The target is a phage tail assembly protein from Acidaminococcus, or possibly one domain of it: MAKKELDTVQNSAAEVEENVVVLHKPLADGTDKLVLDFERINGRTLISCEKQARKLDPAITVLALSQVYQALVAGAATNLKYDEVLNLSGKDFTALCLKAQGFLLQ

The starting design is an 80-residue minibinder: NESSLDRSKERKLAKELWKLVQRYLKELKKNPKDSKKAKKLKKKLKKDVEKIIKKYDVTDEKVIKEIYDNTDRYVNNVLN

The two are predicted to dock like this:
């Protein structure tokens, strides 16, 4: 019983932590973490992101590996414009792209 | 139709590649970026990526380059 309750609490914390990127460099407005709300991402958003990604990078060969596509999906999940995602530190940008890739491939 | 078949293979490949990279990034974060251990991990990662390329019979040079470039981007961004 105690083990089961602890696992439930840990799972809840892990889910929040997995969809959160703690920024190495805060945004201009002082925001120091980004929450990725993948529940707001629907098929219309994914199709729109793909169309935009292919306009931005016509050389895309494998969509799921495209950082442009991943960044657009992460932007939609965090309410960031594409340019704002690109301006993140390399570590923060990569973290966002990785979380978006995990969502896309689950 | 070739695009449709390639897309299904590409998705499975991308998923396997993503899982492989995640395991290696976890280990790389535990080591200084210029250490012998980190260099060994990077070399082993590239060998395991090559195994995935062979497993899925990827022969298109552009796709092969994209796979290695994607892997390198994640590794370099995490370590820098």
């Amino acid at each position: 019983m105690a083990k089961k309750e602890l696992d439930t609490v840990q799972n809840s914390a892990a889910e929040v932590e997995e969809n959160v990127v703690v920024l190495h460099k805060p945004l201009a407005d002082g925001t120091d973490k980004l929450v990725l709300d993948f529940e707001r991402i629907n098929g219309r958003t994914l199709i729109s992101c793909e169309k935009q990604a292919r306009k931005l990078d016509p050389a895309i060969t494998v969509l799921a590996l495209s950082q442009v596509y991943q960044a657009l999906v992460a932007g939609a999940a965090t309410n960031l414009k594409y340019d704002e995602v690109l301006n993140l530190s390399g570590k923060d940008f990569t973290a966002l792209c990785l979380k978006a890739q995990g969502f896309l491939l689950q | 139709n070739e695009s449709s078949l390639d897309r299904s293979k590409e998705r499975k490949l991308a998923k396997e590649l993503w899982k492989l990279v995640q395991r290696y990034l976890k280990e790389l974060k535990k080591n200084p970026k210029d250490s012998k251990k980190a260099k060994k991990l990077k070399k082993k990662l590239k060998k395991d990526v090559e195994k995935i390329i062979k497993k899925y019979d990827v022969t298109d040079e552009k796709v092969i380059k994209e796979i290695y470039d994607n892997t390198d981007r994640y590794v370099n961004n995490v370590l820098n």

The site is mostly helical and brings together two stretches of the target. One includes loop residues Thr61 and Val62, followed by Leu65 and Gln67; the other includes Leu98, Gln101, Gly102 and Leu105. The binder covers this rather hydrophobic surface with helix 1, carrying Ala14, Leu17 and Trp18, and helix 3, carrying Val63, Asn70 and Tyr74. None of these binders has been made or assayed, so structures and binding effects alike are predictions.

K29D is predicted to be favorable for binding, and the mutant becomes the current lead. Lys29, on binder helix 1, has no stable partner, whereas Asp29 forms a salt bridge with target Lys91. Simply taking a positive charge away from that neighborhood may help. Elsewhere, binder Arg11 gains hydrogen bonds to the backbone of target Leu105 and Gln106, and binder Gln22 meets target Leu98. Binder Arg7 leaves target Glu50 and Arg54, and binder Arg73 loses its hydrogen bond to target Gln67.

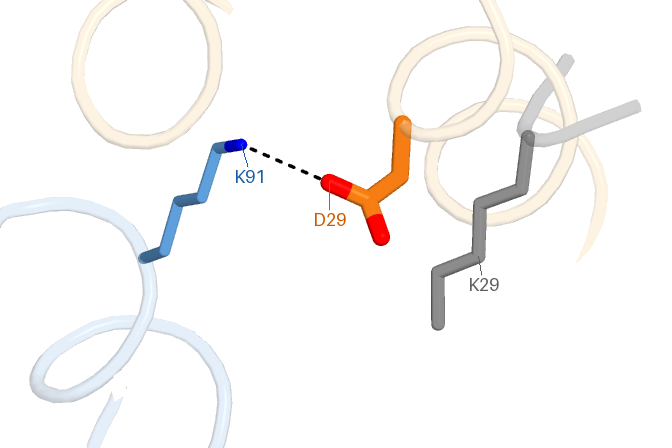
K29D beside target Lys91, with the old side chain gray, the new one orange and the target residue blue. The close-ups each come from a single predicted structure, whose polar contacts are dashed; the text counts only contacts that most of the models share.

L17F likely makes a looser binder than the current lead and is dropped. Both side chains lie against target Leu65, but in the mutant binder Asn70 loses its contact with that leucine, while binder Arg73 regains its bond to target Gln67. The ring may be too bulky for this part of helix 1.

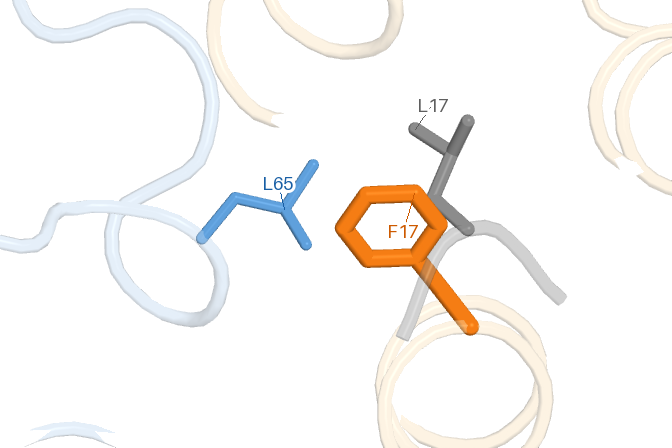
L17F with target Leu65.

Against the current lead, D29I is predicted to leave binding about unchanged, so Asp29 stays. Isoleucine rests against target Lys91 in place of the salt bridge, and binder Asn70 adds a backbone hydrogen bond with target Gln67. The charge pair appears to be replaceable.

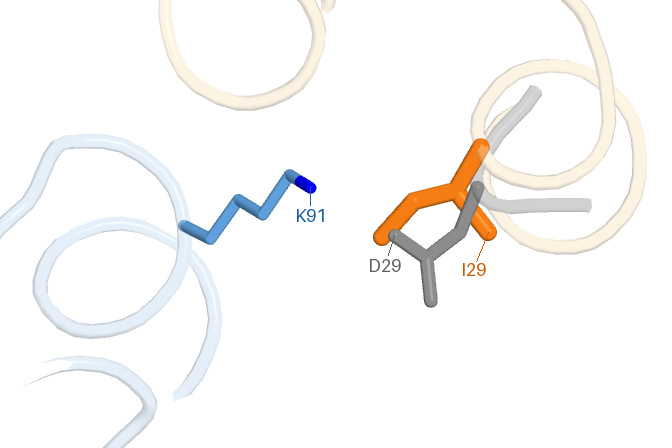
D29I with target Lys91.

With N77D, affinity will probably fall sharply. Asn77, on binder helix 3, sits against target Gly90 and shares a main-chain hydrogen bond with target Lys91. Aspartate keeps the Gly90 contact but trades that bond for one to target Thr94. Binder Asn70 again leaves target Leu65, and binder Arg73 bonds to target Gln67. Holding a charge so close to the target backbone may be costly, and Asn77 is retained.

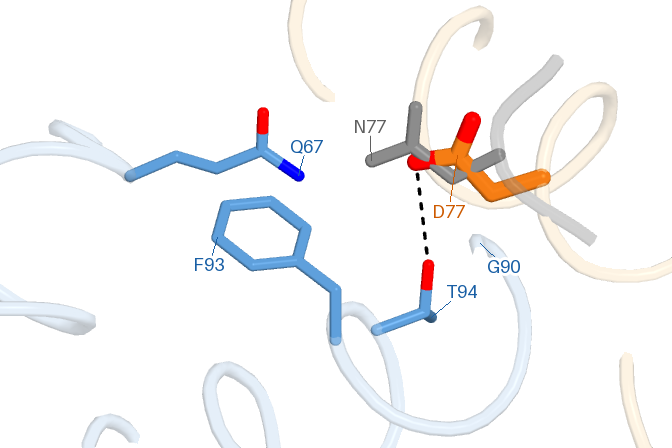
N77D with target Gln67, Gly90, Phe93 and Thr94.

D29L is computed to be neutral for binding and is not kept. Leucine leans on target Lys91 without a salt bridge, while binder Val63 gains contact with target Thr61 and binder Asn77 loses target Gly90. Since aspartate, isoleucine and leucine fare alike, the earlier gain plausibly comes from removing the binder's lysine.

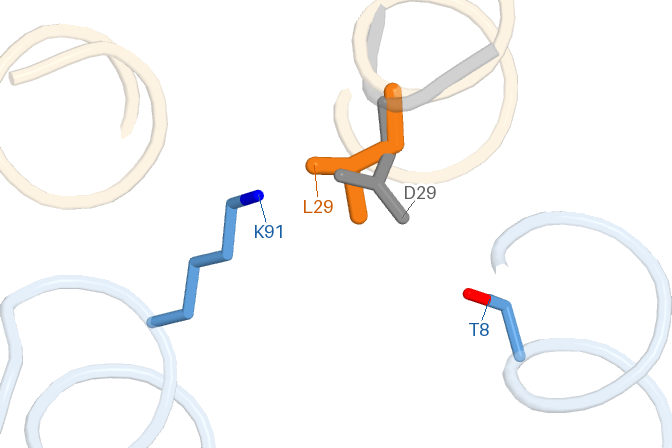
D29L with target Thr8 and Lys91, the old binder superposed on the new pose.

I67R likely makes a far looser binder and is discarded. Ile67, on binder helix 3, only grazes target Leu65. The mutant cannot be placed reliably on the target, so there are no new contacts to read. A long, charged side chain might disturb either the hydrophobic interface or the binder's own packing.

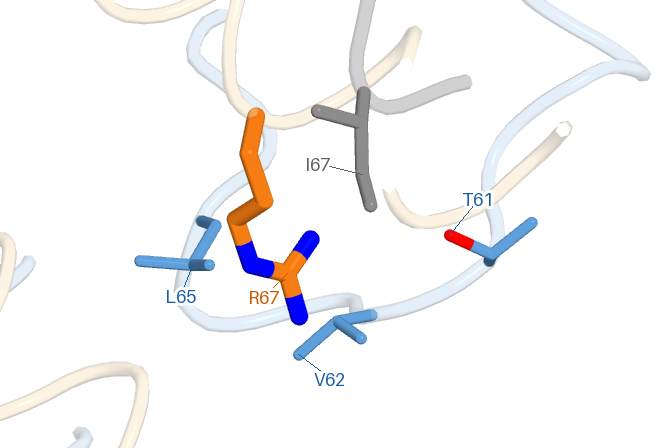
I67R with target Thr61, Val62 and Leu65.

R11Q is predicted to leave the binder about as good as the current lead, which stands. Binder Arg11 lies along target Leu105 and hydrogen bonds to its backbone and that of Gln106. Glutamine keeps only the bond to Leu105, which seems to be enough.

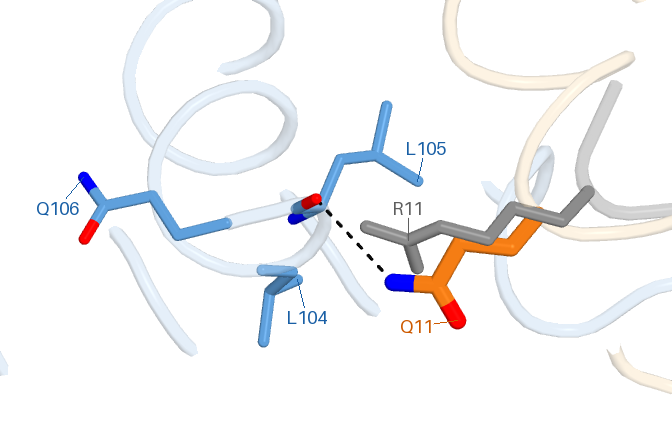
R11Q with target Leu104, Leu105 and Gln106.

With E10Y, affinity will probably stay put. Glu10, on binder helix 1, brushes target Val62, and tyrosine makes fuller contact, but binder Leu17 comes away from target Leu65. The two changes may offset each other, and Glu10 remains.

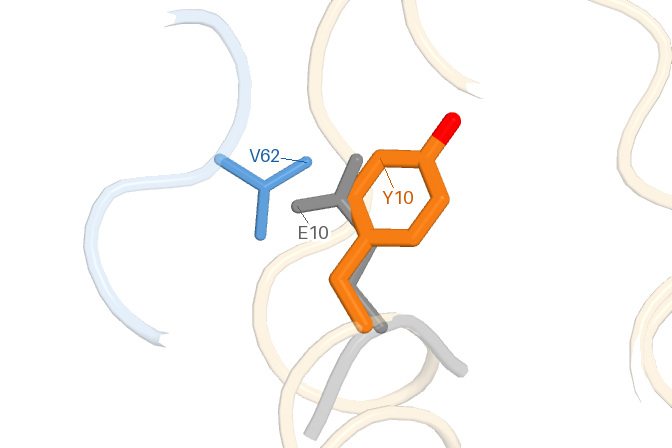
E10Y with target Val62.

A14V is predicted to favor binding and joins K29D in the current lead. Ala14, on binder helix 1, touches target Leu105 alone; valine reaches Ala64 and Leu65 too, spanning both stretches of the site. Its extra methyl groups probably fill a hydrophobic gap, outweighing the lost contact between binder Leu17 and target Leu65.

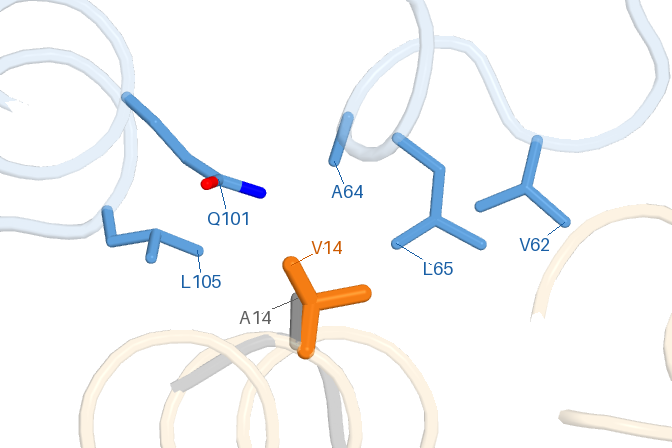
A14V with target Val62, Ala64, Leu65, Gln101 and Leu105, the old binder superposed on the new pose.

V63I likely makes the binder neither tighter nor looser and is not adopted. Val63, on binder helix 3, contacts Val62 in the target loop, and isoleucine extends to Thr61 as well. Farther along the helix, binder Asn77 loses its hydrogen bonds to target Lys91 and Thr94, perhaps canceling any benefit.

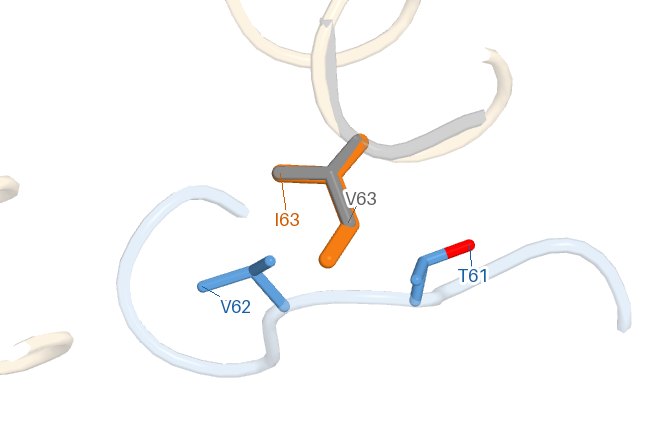
V63I with target Thr61 and Val62.

Y74R is predicted to give a better binder, and this mutant takes over as the current lead. Tyr74, on binder helix 3, hydrogen bonds to target Gln70 and Gln101 and lies against Gln67, Thr94 and Leu98. Arginine keeps all these partners except Gln67. Binder Asn70 also loses target Leu65, and binder Asn77 its bond to target Thr94, so the contacts alone do not explain the gain. The flexible arginine may meet the two glutamines with better geometry.

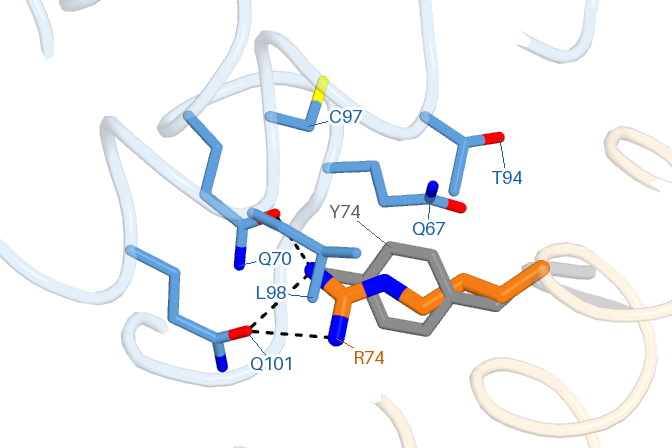
Y74R with target Gln67, Gln70, Thr94, Cys97, Leu98 and Gln101.

After N76D, affinity will probably hold steady, and the replacement is left out. Neither side chain at this helix 3 position has a lasting target contact. Binder Glu66 shifts from target Thr61 and Val62 toward Leu65, giving up its hydrogen bonds to the loop backbone at no apparent cost.

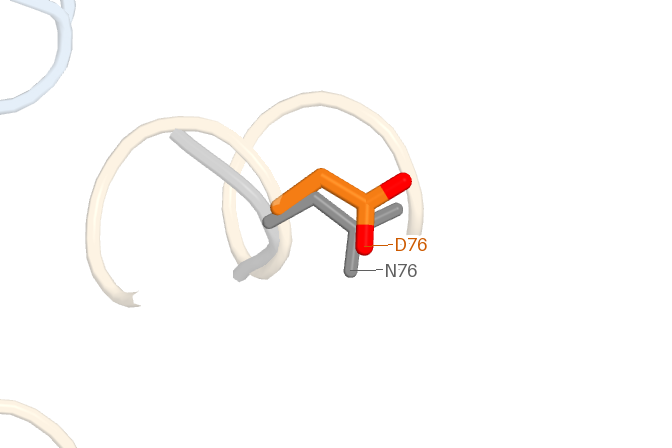
N76D, with no target residue near enough to draw.

V63I, now on the lead carrying Arg74, is modeled as neutral for binding. Isoleucine again adds target Thr61 to the Val62 contact, while binder Glu66 stops packing against target Val62. Extra bulk here seems to buy little on either background, and Val63 stays.

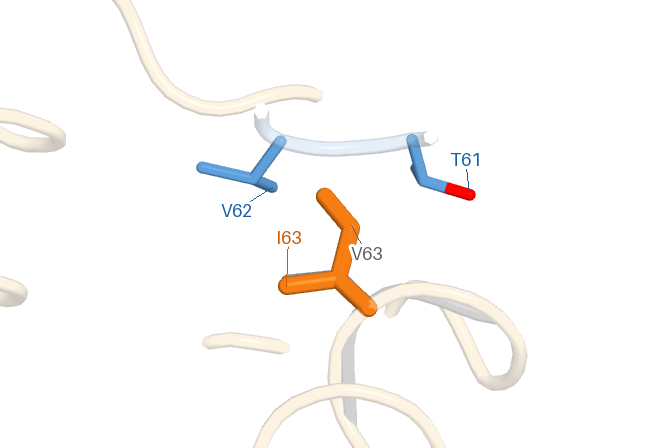
V63I beside target Thr61 and Val62.

N70L likely binds neither more tightly nor more loosely than the current lead. Binder Asn70 only skims target Leu65 and Gln67, whereas leucine settles against both. Binder Ile67 also gains target Leu65, and binder Glu66 loses its packing against target Val62. The added hydrophobic contact brings no evident net benefit and is not carried forward.

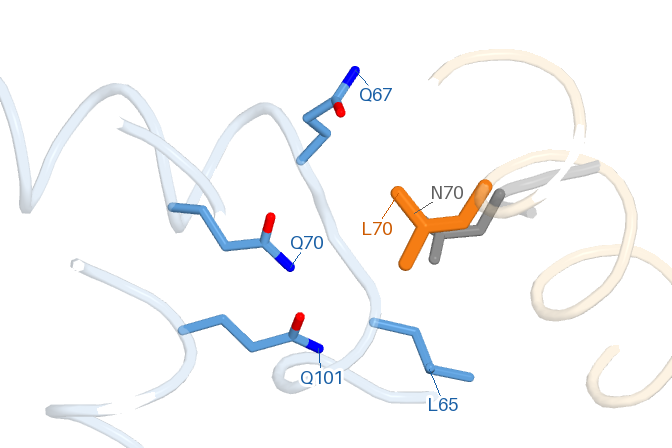
N70L with target Leu65, Gln67, Gln70 and Gln101.

N1S is predicted to leave binding much as it is, and the lead is unchanged. The position is in a loop at the binder's N terminus, where neither asparagine nor serine engages the target consistently.

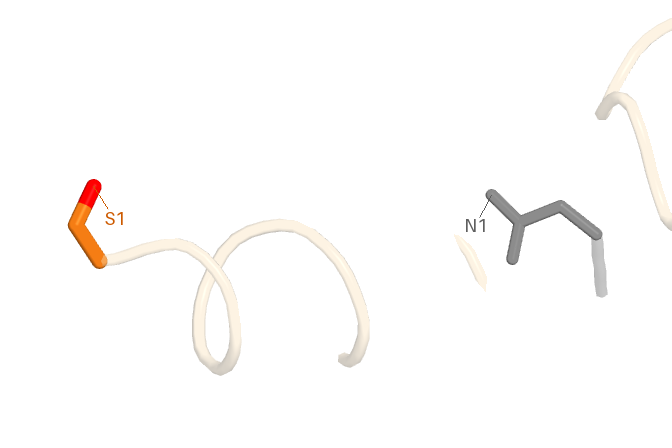
N1S, with the old binder superposed on the new pose and no target residue near enough to draw.

With R11Q on the lead that now has Val14 and Arg74, affinity will probably stay where it is. Glutamine again keeps the backbone hydrogen bond to target Leu105 while losing the packing there and the bond to Gln106. Binder Arg11 is retained, though its charge looks dispensable.

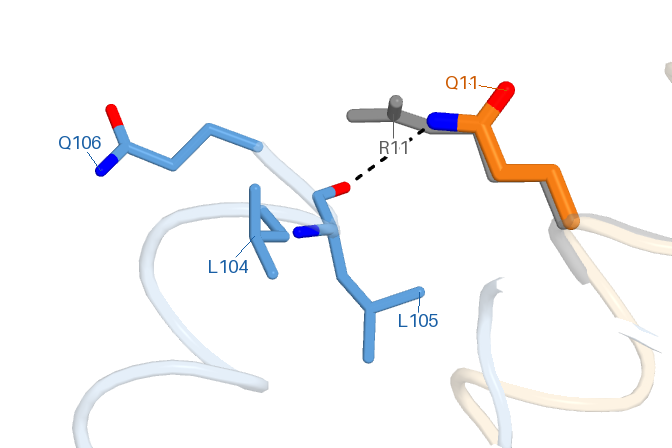
R11Q beside target Leu104, Leu105 and Gln106.

K62Y is expected to be neutral for binding and is not taken up. Lysine and tyrosine at this helix 3 position both make only glancing contact with target Thr61, so the ring probably has little to work with. Binder Arg11 loses its bond to the backbone of target Gln106.

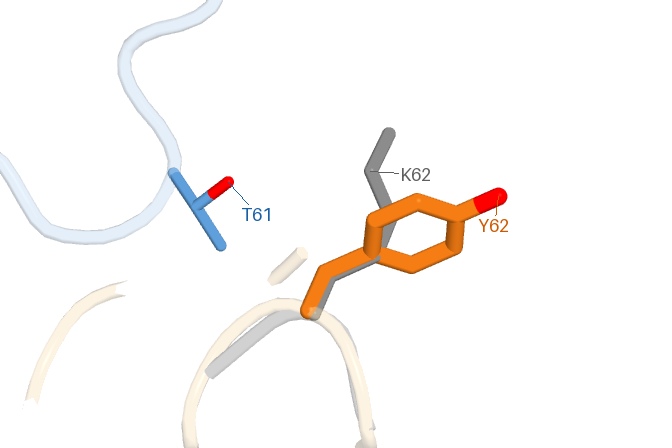
K62Y with target Thr61.

The best design is A14V/K29D/Y74R, which has a confidently modeled interface and is predicted to bind far better than the starting design: NESSLDRSKERKLVKELWKLVQRYLKELDKNPKDSKKAKKLKKKLKKDVEKIIKKYDVTDEKVIKEIYDNTDRRVNNVLN

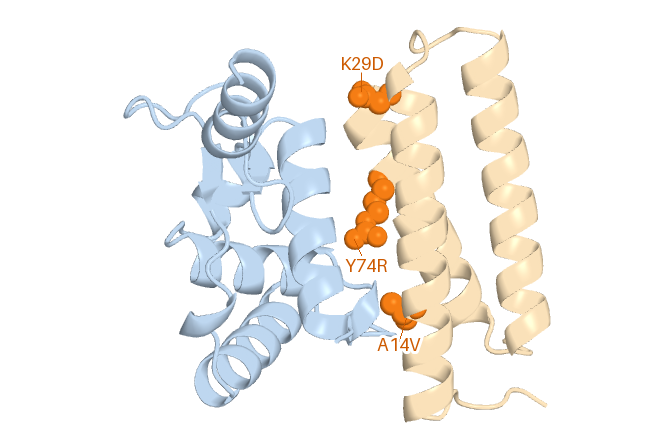
The whole final complex, with the target pale blue, the binder pale orange and the side chains that differ from the start as orange spheres.

On binder helix 1, the predictions favor a compact hydrophobic residue at position 14, where valine bridges target Ala64, Leu65 and Leu105. Binder Trp18, never varied, lies alongside on target Gln101, Gly102 and Leu105. Position 29, facing target Lys91, does better acidic or aliphatic than as lysine, and position 11 accepts arginine or glutamine as a donor to the target's C-terminal backbone. On helix 3, they favor arginine at 74, reaching target Gln70 and Gln101, and asparagine at 77, against target Gly90 and Lys91.

The models argue against phenylalanine at binder position 17, and strongly against arginine at 67 or aspartate at 77. Added hydrophobic contact at 10, 63 or 70 brings no predicted gain, so this target seems to reward a well-fitted side chain more than contact for its own sake.